# Substitutions in a nanobody designed against a bacterial PIN domain nuclease

The starting design was a nanobody (VHH) modelled with its CDR2 against helices and loops of a bacterial PIN domain nuclease. All structures and outcomes here were computed predictions, not measurements.

Target sequence: MKYLFDTHVMLWFLEDSDELSKRAKQILKNGEHELFWSAASYWELTVKLSLGKLKLQKGWQGLLEQEKKVNRIVDLPIYERHCEPHVTLPWIHRDPFDRLLICQAISEKLILLTKDETIRQYPVKTAW

Starting nanobody: EVQLVESGGGLVQAGGSLRLSCVASGIDISTHKIAWYRQPPGNERDWVATIRLLTLEYADSVKGRFTVSRDNAKNTLYLQMNSLEPEDTATYYCWDKRTDIWGQGTLVTVSS

Computed backbone of the complex, before any changes:
């Protein structure tokens, strides 16, 4: 199975947070699954850091790269084909980071690992 | 045996700075959720700051003045306290969530 997840899920996973459901933890720890993390989520991370809405310890870039390698998390670039479904995507909510992730998941046939019930209204597979 | 030992407390004038240390033994704290708490005289323990693998959090009362950091080579957590106020007077404790172990505390007194 191929999963895509956002910045919050990444941080919750790496920090063993109780915010993850039992199922989400099992999915993320199962070595048979392919795990993807979007460049859009990295961009969102940097936006939150620049606004002071998120604080990370010194050396966080190196730590994040090491944890992605250890957990076999694959970087997902943003391609034009990922953006094309946005043209017809329903306006159920307005979060541009979520909308881009939904479009990437549609294009690449990935399952969105998300606790957000609103995302289930989109034409995308979700898990939690 | 797992131990957390705080040090670096003392008497400081208002507006001053102080750095506290929390040295861990018997565990590797590099990935742990570790927190600083403080107990003002005659009061309950209050949360001060938390450090995780990547993220940092601070109580509103200390934001911009206090910085938590970790030195993995020394297995040590630090609390840098700047612009100290008399209200910061307390015994400061570190706490490891995974083991539920507290240090013995270090006293900070901020004089006016």
């Amino acid at each position: 199975m191929k999963y895509l997840f956002d910045t919050h899920v990444m941080l919750w996973f790496l920090e063993d947070s109780d915010e993850l459901s039992k199922r989400a933890k099992q999915i993320l720890k199962n070595g048979e699954h392919e795990l993807f993390w979007s460049a859009a989520s990295y961009w969102e991370l940097t936006v939150k850091l620049s606004l002071g809405k998120l604080k990370l310890q010194k050396g966080w870039q190196g730590l994040l790269e090491q944890e992605k390698k250890v957990n076999r998390i694959v970087d997902l670039p943003i391609y034009e084909r990922h953006c094309e479904p946005h043209v017809t995507l329903p306006w159920i909510h307005r979060d541009p980071f979520d909308r881009l992730l939904i479009c990437q998941a549609i294009s690449e046939k990935l399952i969105l690992l998300t606790k957000d019930e609103t995302i289930r209204q989109y034409p995308v597979k979700t898990a939690w | 045996e797992v131990q957390l030992v705080e040090s670096g407390g003392g008497l400081v004038q208002a507006g001053g700075s102080l750095r506290l240390s929390c040295v861990a033994s018997g565990i590797d704290i590099s990935t742990h959720k570790i927190a600083w708490y403080r107990q003002p005289p005659g009061n309950e323990r209050d949360w001060v700051a938390t450090i995780r693998l990547l993220t940092l959090e601070y109580a509103d009362s200390v934001k911009g003045r206090f910085t938590v950091s970790r030195d993995n080579a020394k297995n040590t957590l630090y609390l840098q306290m700047n612009s100290l106020e008399p209200e910061d007077t307390a015994t400061y404790y570190c706490w490891d969530k995974r083991t539920d172990i507290w240090g013995q505390g270090t006293l900070v007194t901020v004089s006016s």

Numbering is sequential along each chain and follows no antibody scheme. Binder Leu53, Leu54 and Thr55 covered a largely hydrophobic target patch of Leu11, Leu14, Leu56, Trp60 and Leu63, with Glu15 and Glu67 alongside. The CDR2 backbone hydrogen-bonded to target Glu15, Lys55 and Gln57, while binder Ile51, Arg52, Leu56 and Tyr58 made flanking contacts. Each variant was compared with the parent sequence, the best design up to that point.

## Thr55Leu

Thr55Leu produced a large predicted loss. The threonine had touched target Leu11 and Leu56 and hydrogen-bonded to target Glu15 through both backbone and side chain. The variant could not be placed reliably, plausibly because leucine adds bulk and removes the hydroxyl that suited the carboxylate.

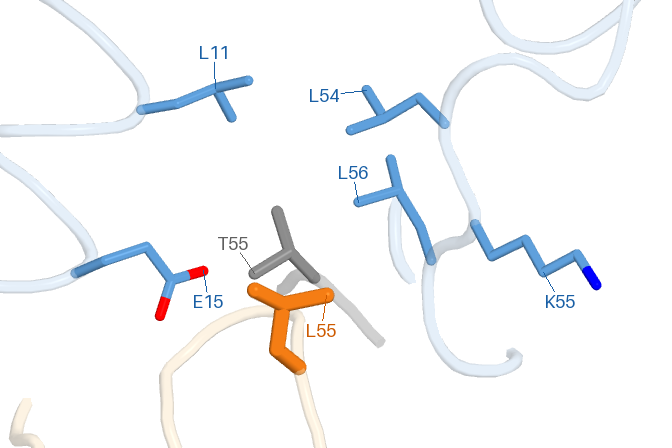
Thr55Leu is shown with the old side chain gray, the new one orange and target residues, including Leu11, Glu15 and Leu56, blue. The close-ups each come from a single predicted structure, whose polar contacts are dashed; the text goes by what most predictions agree on, which may be fewer bonds.

## Leu53Met

The calculation strongly disfavored Leu53Met. Leucine had rested against target Leu14 and Glu67, its backbone bonded to target Gln57, but with methionine no dependable binding arrangement emerged. Both are hydrophobic, so leucine's compact, branched shape probably mattered.

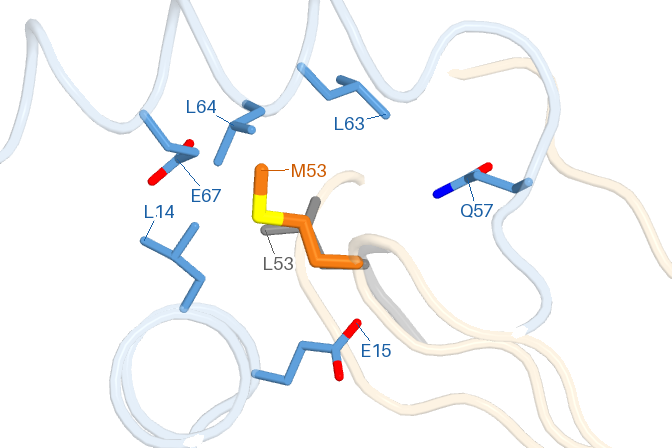
Leu53Met appears among target residues including Leu14, Gln57 and Glu67.

## Arg52Tyr

With Arg52Tyr, the modelled interface deteriorated sharply. Arginine had lain against target Glu15, and the variant's position on the target was uncertain. A rigid, neutral ring may be a poor replacement for a flexible, positive chain beside that acid.

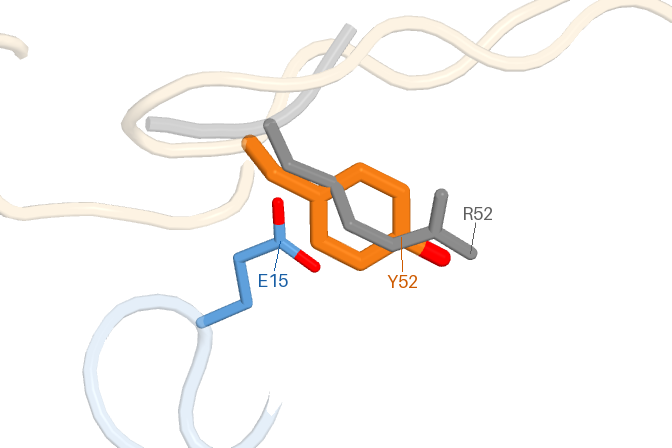
Arg52Tyr is drawn beside target Glu15.

## Leu54Phe

Leu54Phe was expected to reduce affinity greatly. Binder Leu54 had nestled among target Leu11, Trp60 and Leu63, with backbone hydrogen bonds to target Glu15 and Gln57. No well-defined complex remained, suggesting that the larger ring could not fit while those bonds held.

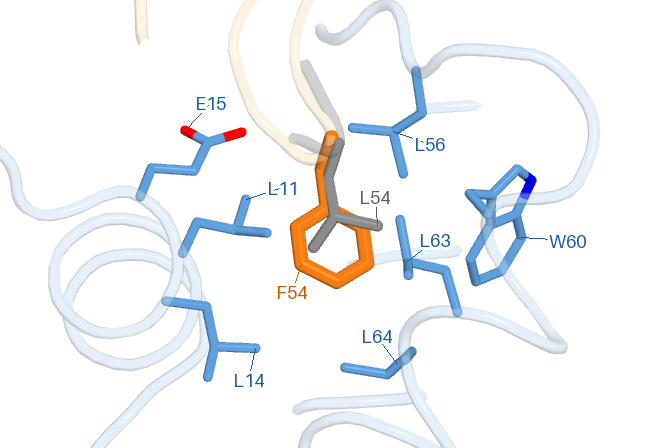
Leu54Phe is shown with target residues including Leu11, Trp60 and Leu63.

## Leu54Pro

A large predicted loss followed Leu54Pro, and the binding geometry became uncertain. Proline lacks an amide hydrogen, restricts the backbone and has a shorter reach than leucine. It could therefore have disturbed both the loop's hydrogen bonds and its contact with target Leu11, Trp60 and Leu63.

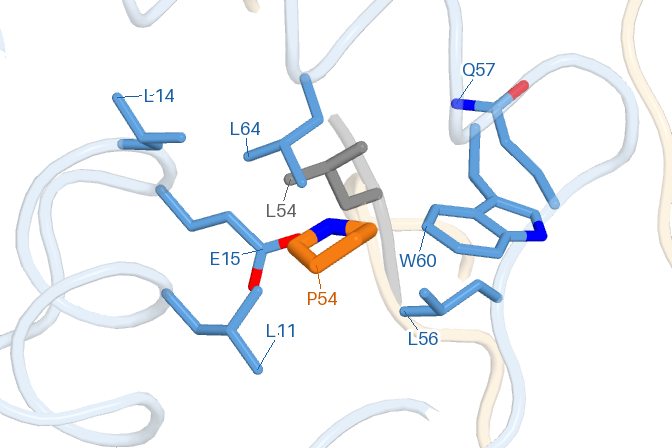
Leu54Pro is laid onto the parent's pose near target Leu11, Gln57 and Trp60.

## Leu53Phe

Leu53Phe was heavily disfavored by the calculation. Leucine's fit against target Leu14 and Glu67 gave way to an unreliable placement. As with methionine, hydrophobicity in a different shape seemed insufficient.

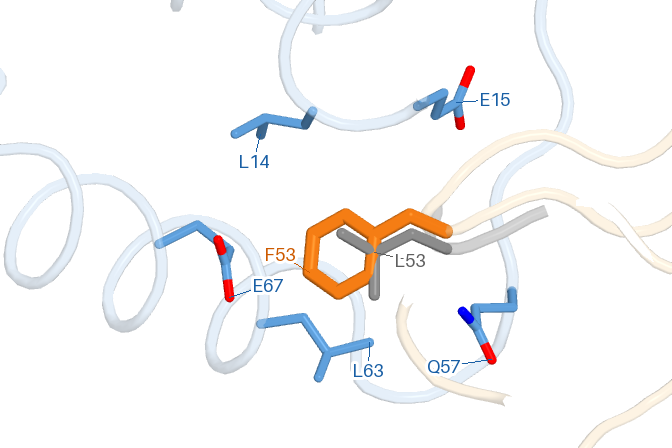
Leu53Phe appears with target residues including Leu14, Leu63 and Glu67.

## Thr55His

The modelled interface deteriorated severely with Thr55His, leaving no trustworthy arrangement. Histidine can form hydrogen bonds, but its ring may be too large for threonine's place between target Leu11, Glu15 and Leu56. Excess size would also explain the leucine result here.

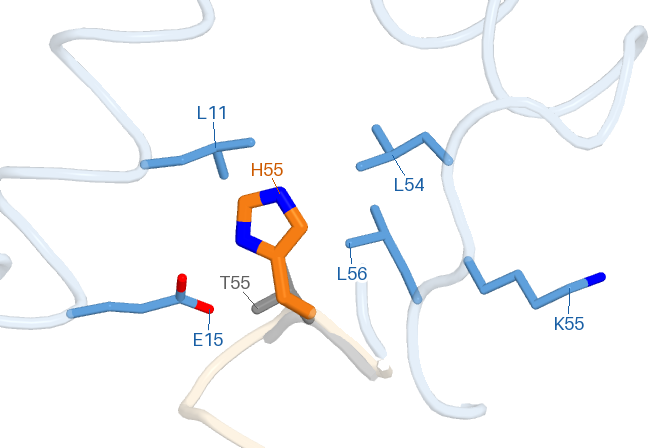
Thr55His is drawn near target Leu11, Glu15 and Leu56.

## Arg52Lys

Arg52Lys left the prediction essentially unchanged and was not adopted from this variant. Lysine preserved the contact with target Glu15 and the backbone hydrogen bond to target Gln57, suggesting that either flexible, positive side chain could serve.

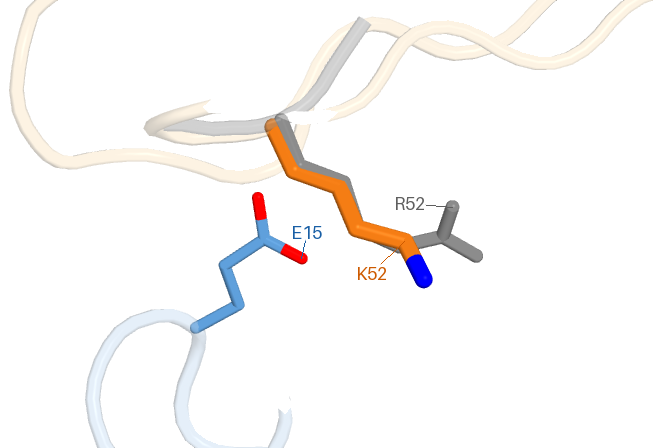
Arg52Lys is shown next to target Glu15.

## Leu54Arg

Leu54Arg brought a steep predicted loss, with no reliable placement of the nanobody. Occupying leucine's site among target Leu11, Trp60 and Leu63 would put a long, charged side chain in nonpolar surroundings, probably at a high cost in lost hydration.

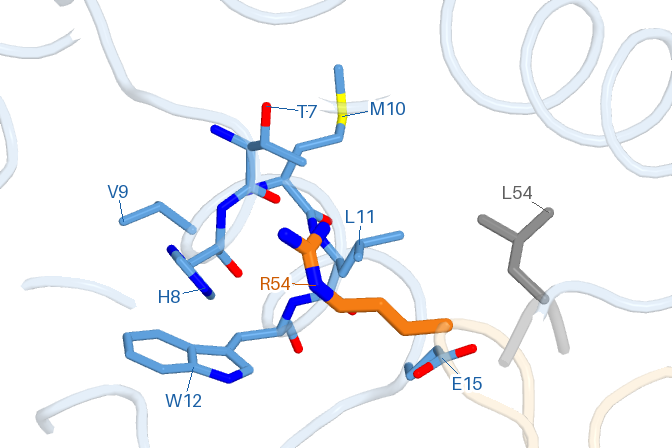
Leu54Arg is overlaid on the parent's pose near target Leu11, Trp12 and Glu15.

## Ile34Met

Ile34Met gave a predicted gain and entered the parent sequence. Neither residue at this CDR1 position made lasting contact with the target, and binder Tyr58 lost its contact with target Lys55. The contacts did not explain the gain, although altered packing within the nanobody was a possibility.

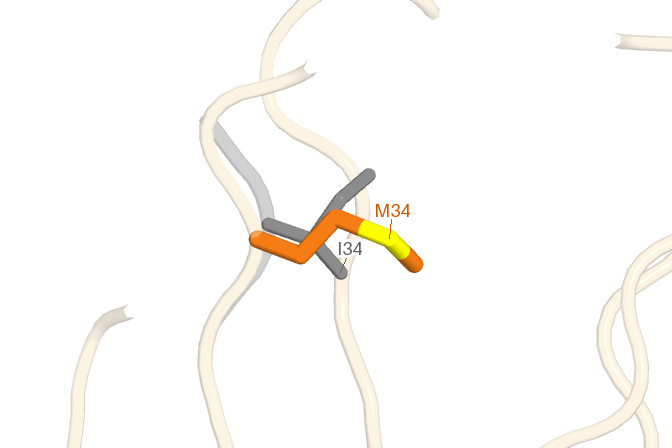
Ile34Met is shown with no target residue close enough to draw.

## Lys33Thr/Arg52Lys

The calculation favored Lys33Thr/Arg52Lys, and both substitutions were carried forward. Binder position 33 had no persistent target contact before or after. Lys52 kept arginine's contact with target Glu15 and restored a backbone hydrogen bond to target Gln57 that the Ile34Met parent lacked. Arg52Lys alone had been neutral, but in a different background, so neither substitution could take sole credit.

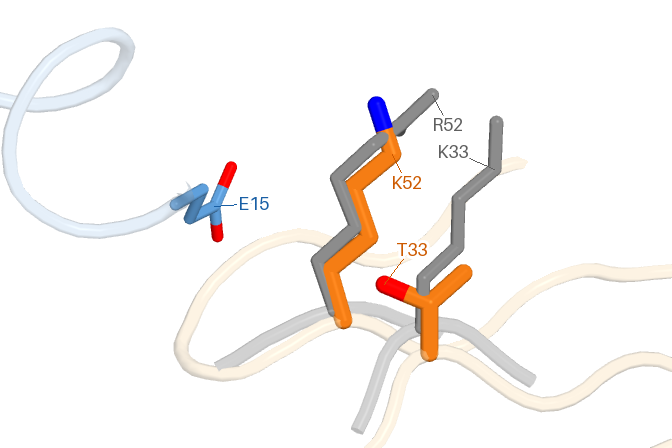
Lys33Thr/Arg52Lys is drawn with target Glu15.

## Leu53Thr

Leu53Thr was expected to reduce affinity substantially. Threonine retained the contacts with target Leu14, Gln57 and Glu67, while adding one with target Glu15 and a hydrogen bond to the backbone of target Leu14. These additions apparently could not make up for leucine's larger, well-fitted nonpolar surface.

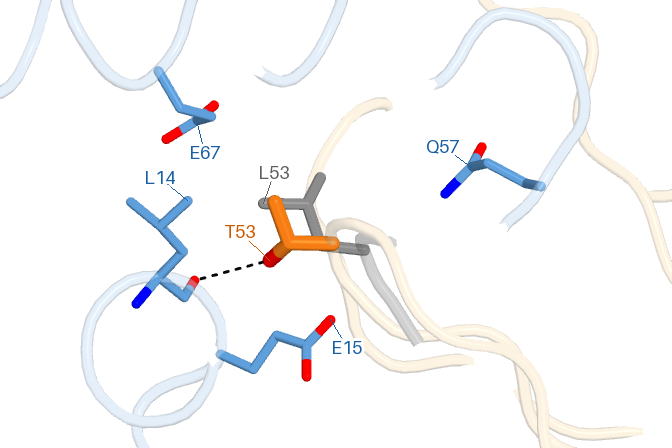
Leu53Thr appears among target Leu14, Glu15, Gln57 and Glu67.

## Ile51Tyr/Lys52Tyr

Together, Ile51Tyr/Lys52Tyr caused a large predicted loss. Binder Ile51 had touched target Gln57, and binder Lys52 had met target Glu15, but the variant had no dependable orientation. Added bulk or lost charge could have been responsible, and this variant could not separate the substitutions.

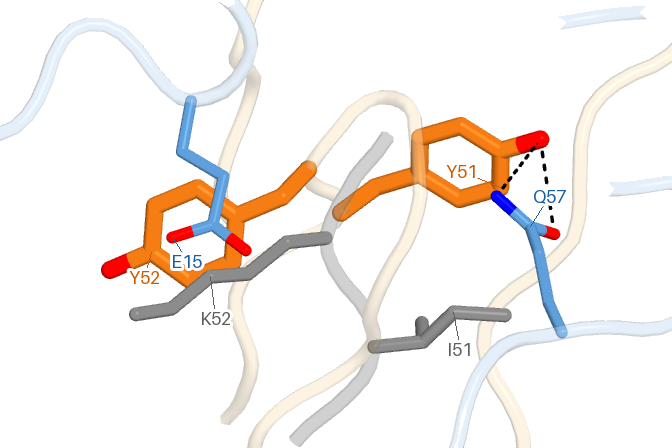
Ile51Tyr/Lys52Tyr is shown beside target Glu15 and Gln57.

## Lys52Tyr

Lys52Tyr alone was strongly disfavored by the calculation. The parent's contacts here with target Glu15 and Gln57 gave way to an ill-defined complex. This echoed Arg52Tyr and supported a preference for a flexible, positive residue.

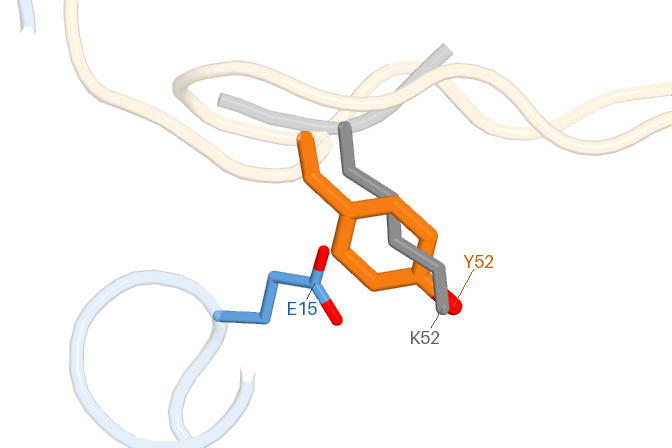
Lys52Tyr is drawn next to target Glu15.

## Tyr58Trp

With Tyr58Trp, the modelled interface deteriorated. Tyrosine was again touching target Lys55 in the parent sequence, and tryptophan did likewise. The larger ring gained no new partner, and the contacts left the loss unexplained.

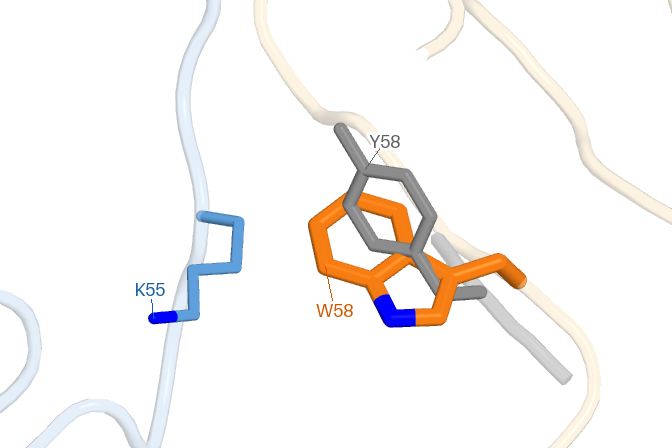
Tyr58Trp appears alongside target Lys55.

## Leu56Ile

Leu56Ile led to a predicted loss. Isoleucine kept the main-chain hydrogen bond with target Lys55 and the contacts with target Leu56 and Gln57, but lost the packing against Lys55. Branching closer to the backbone may have drawn nonpolar surface away from that lysine's aliphatic stem.

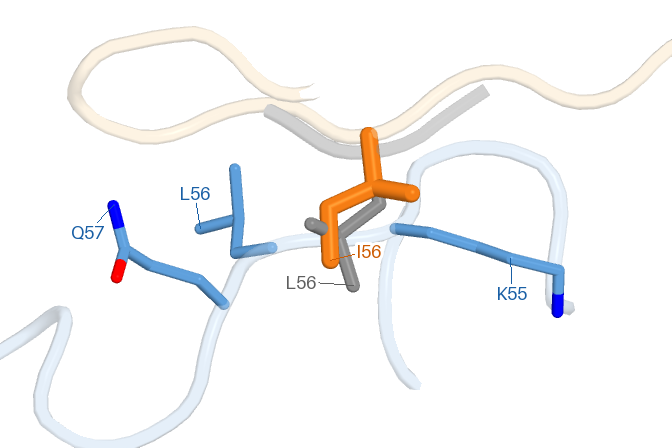
Binder Leu56Ile is shown with target Lys55, Leu56 and Gln57.

## Leu56Asn

Leu56Asn was expected to reduce affinity sharply. Leucine had spanned target Lys55, Leu56 and Gln57, whereas the variant could not be positioned with confidence. Asparagine is similarly branched but polar, so this result and Leu56Ile suggested that both hydrophobicity and shape counted.

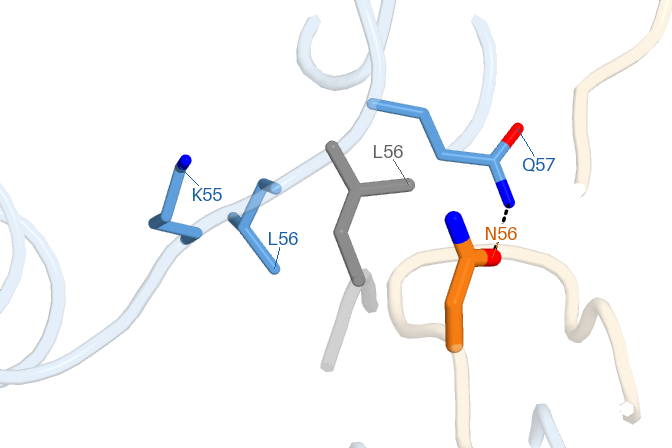
Binder Leu56Asn is drawn beside target Lys55, Leu56 and Gln57.

## Leu53Phe/Leu54Thr

The calculation disfavored Leu53Phe/Leu54Thr, and the nanobody moved on the target. Phe53 left target Glu67 and took over binder Leu54's contacts with target Trp60 and Leu63, along with its main-chain bond to target Gln57. Thr54 instead touched target Leu56 and hydrogen-bonded to target Glu15.

Binder Asp28 and Thr31 gained hydrogen bonds to target Gln66 and Glu67, respectively, and Thr31 also reached target Leu63. However, binder Ile51 and Lys52 lost their links to target Gln57, and binder Thr55 parted from target Leu11. The rearrangement seemed to compensate only partly for the original leucine pair.

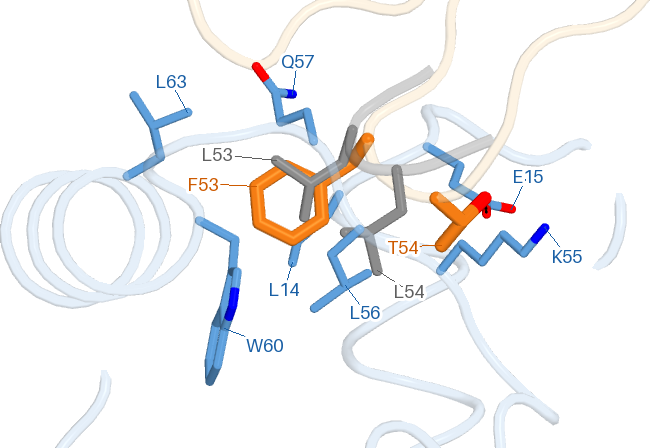
Leu53Phe/Leu54Thr is shown with the old binder laid onto the new pose, near target Glu15, Gln57, Trp60 and Leu63.

## Thr31Arg

The modelled interface improved with Thr31Arg, which was retained. In the parent sequence this CDR1 threonine had no consistent target contact, whereas arginine formed a salt bridge with target Glu67. Its reach and positive charge probably accounted for the gain, even though binder Ile51 lost contact with target Gln57.

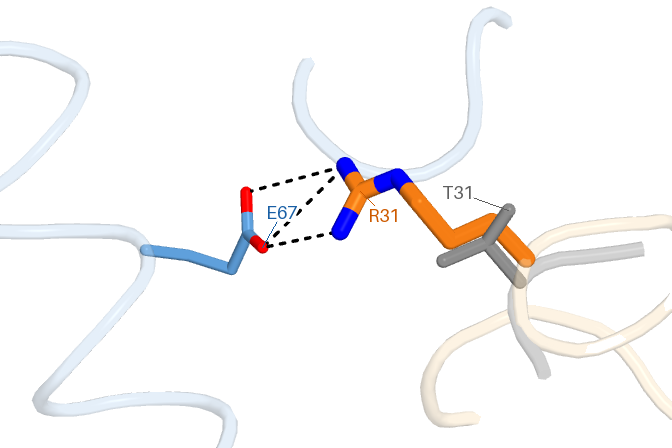
Thr31Arg appears with target Glu67.

## The final design: Thr31Arg/Lys33Thr/Ile34Met/Arg52Lys

The best design overall carried these four substitutions. It had a confidently modelled interface and showed a large predicted gain over the start.

Final nanobody: EVQLVESGGGLVQAGGSLRLSCVASGIDISRHTMAWYRQPPGNERDWVATIKLLTLEYADSVKGRFTVSRDNAKNTLYLQMNSLEPEDTATYYCWDKRTDIWGQGTLVTVSS

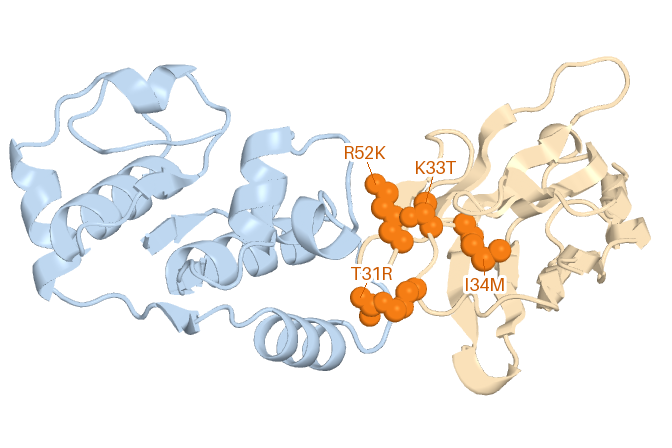
The whole final complex is shown with the target pale blue, the binder pale orange and side chains that differ from the start as orange spheres.

## What the predictions favored at this site

Binder positions 53 to 56 carried the interface, combining hydrophobic contact with backbone hydrogen bonds to target Glu15, Lys55 and Gln57. The predictions favored leucine at 53 against target Leu14, at 54 among target Leu11, Trp60 and Leu63, and at 56 along target Lys55. At 55 they favored the small, hydroxyl-bearing threonine beside target Glu15.

Around that core, they favored lysine or arginine at binder position 52 near target Glu15, arginine at 31 to reach target Glu67, and tyrosine over tryptophan at 58. Binder Met34, and Thr33 in combination with Lys52, were also favored, although positions 33 and 34 made no stable target contact.

The changes to avoid, by these predictions, were tyrosine at binder position 52, larger side chains at 55, and aromatic, polar, charged or proline replacements where tried among the core leucines. Even conservative exchanges of those leucines were disfavored, and every predicted gain left the core intact and included a change in CDR1.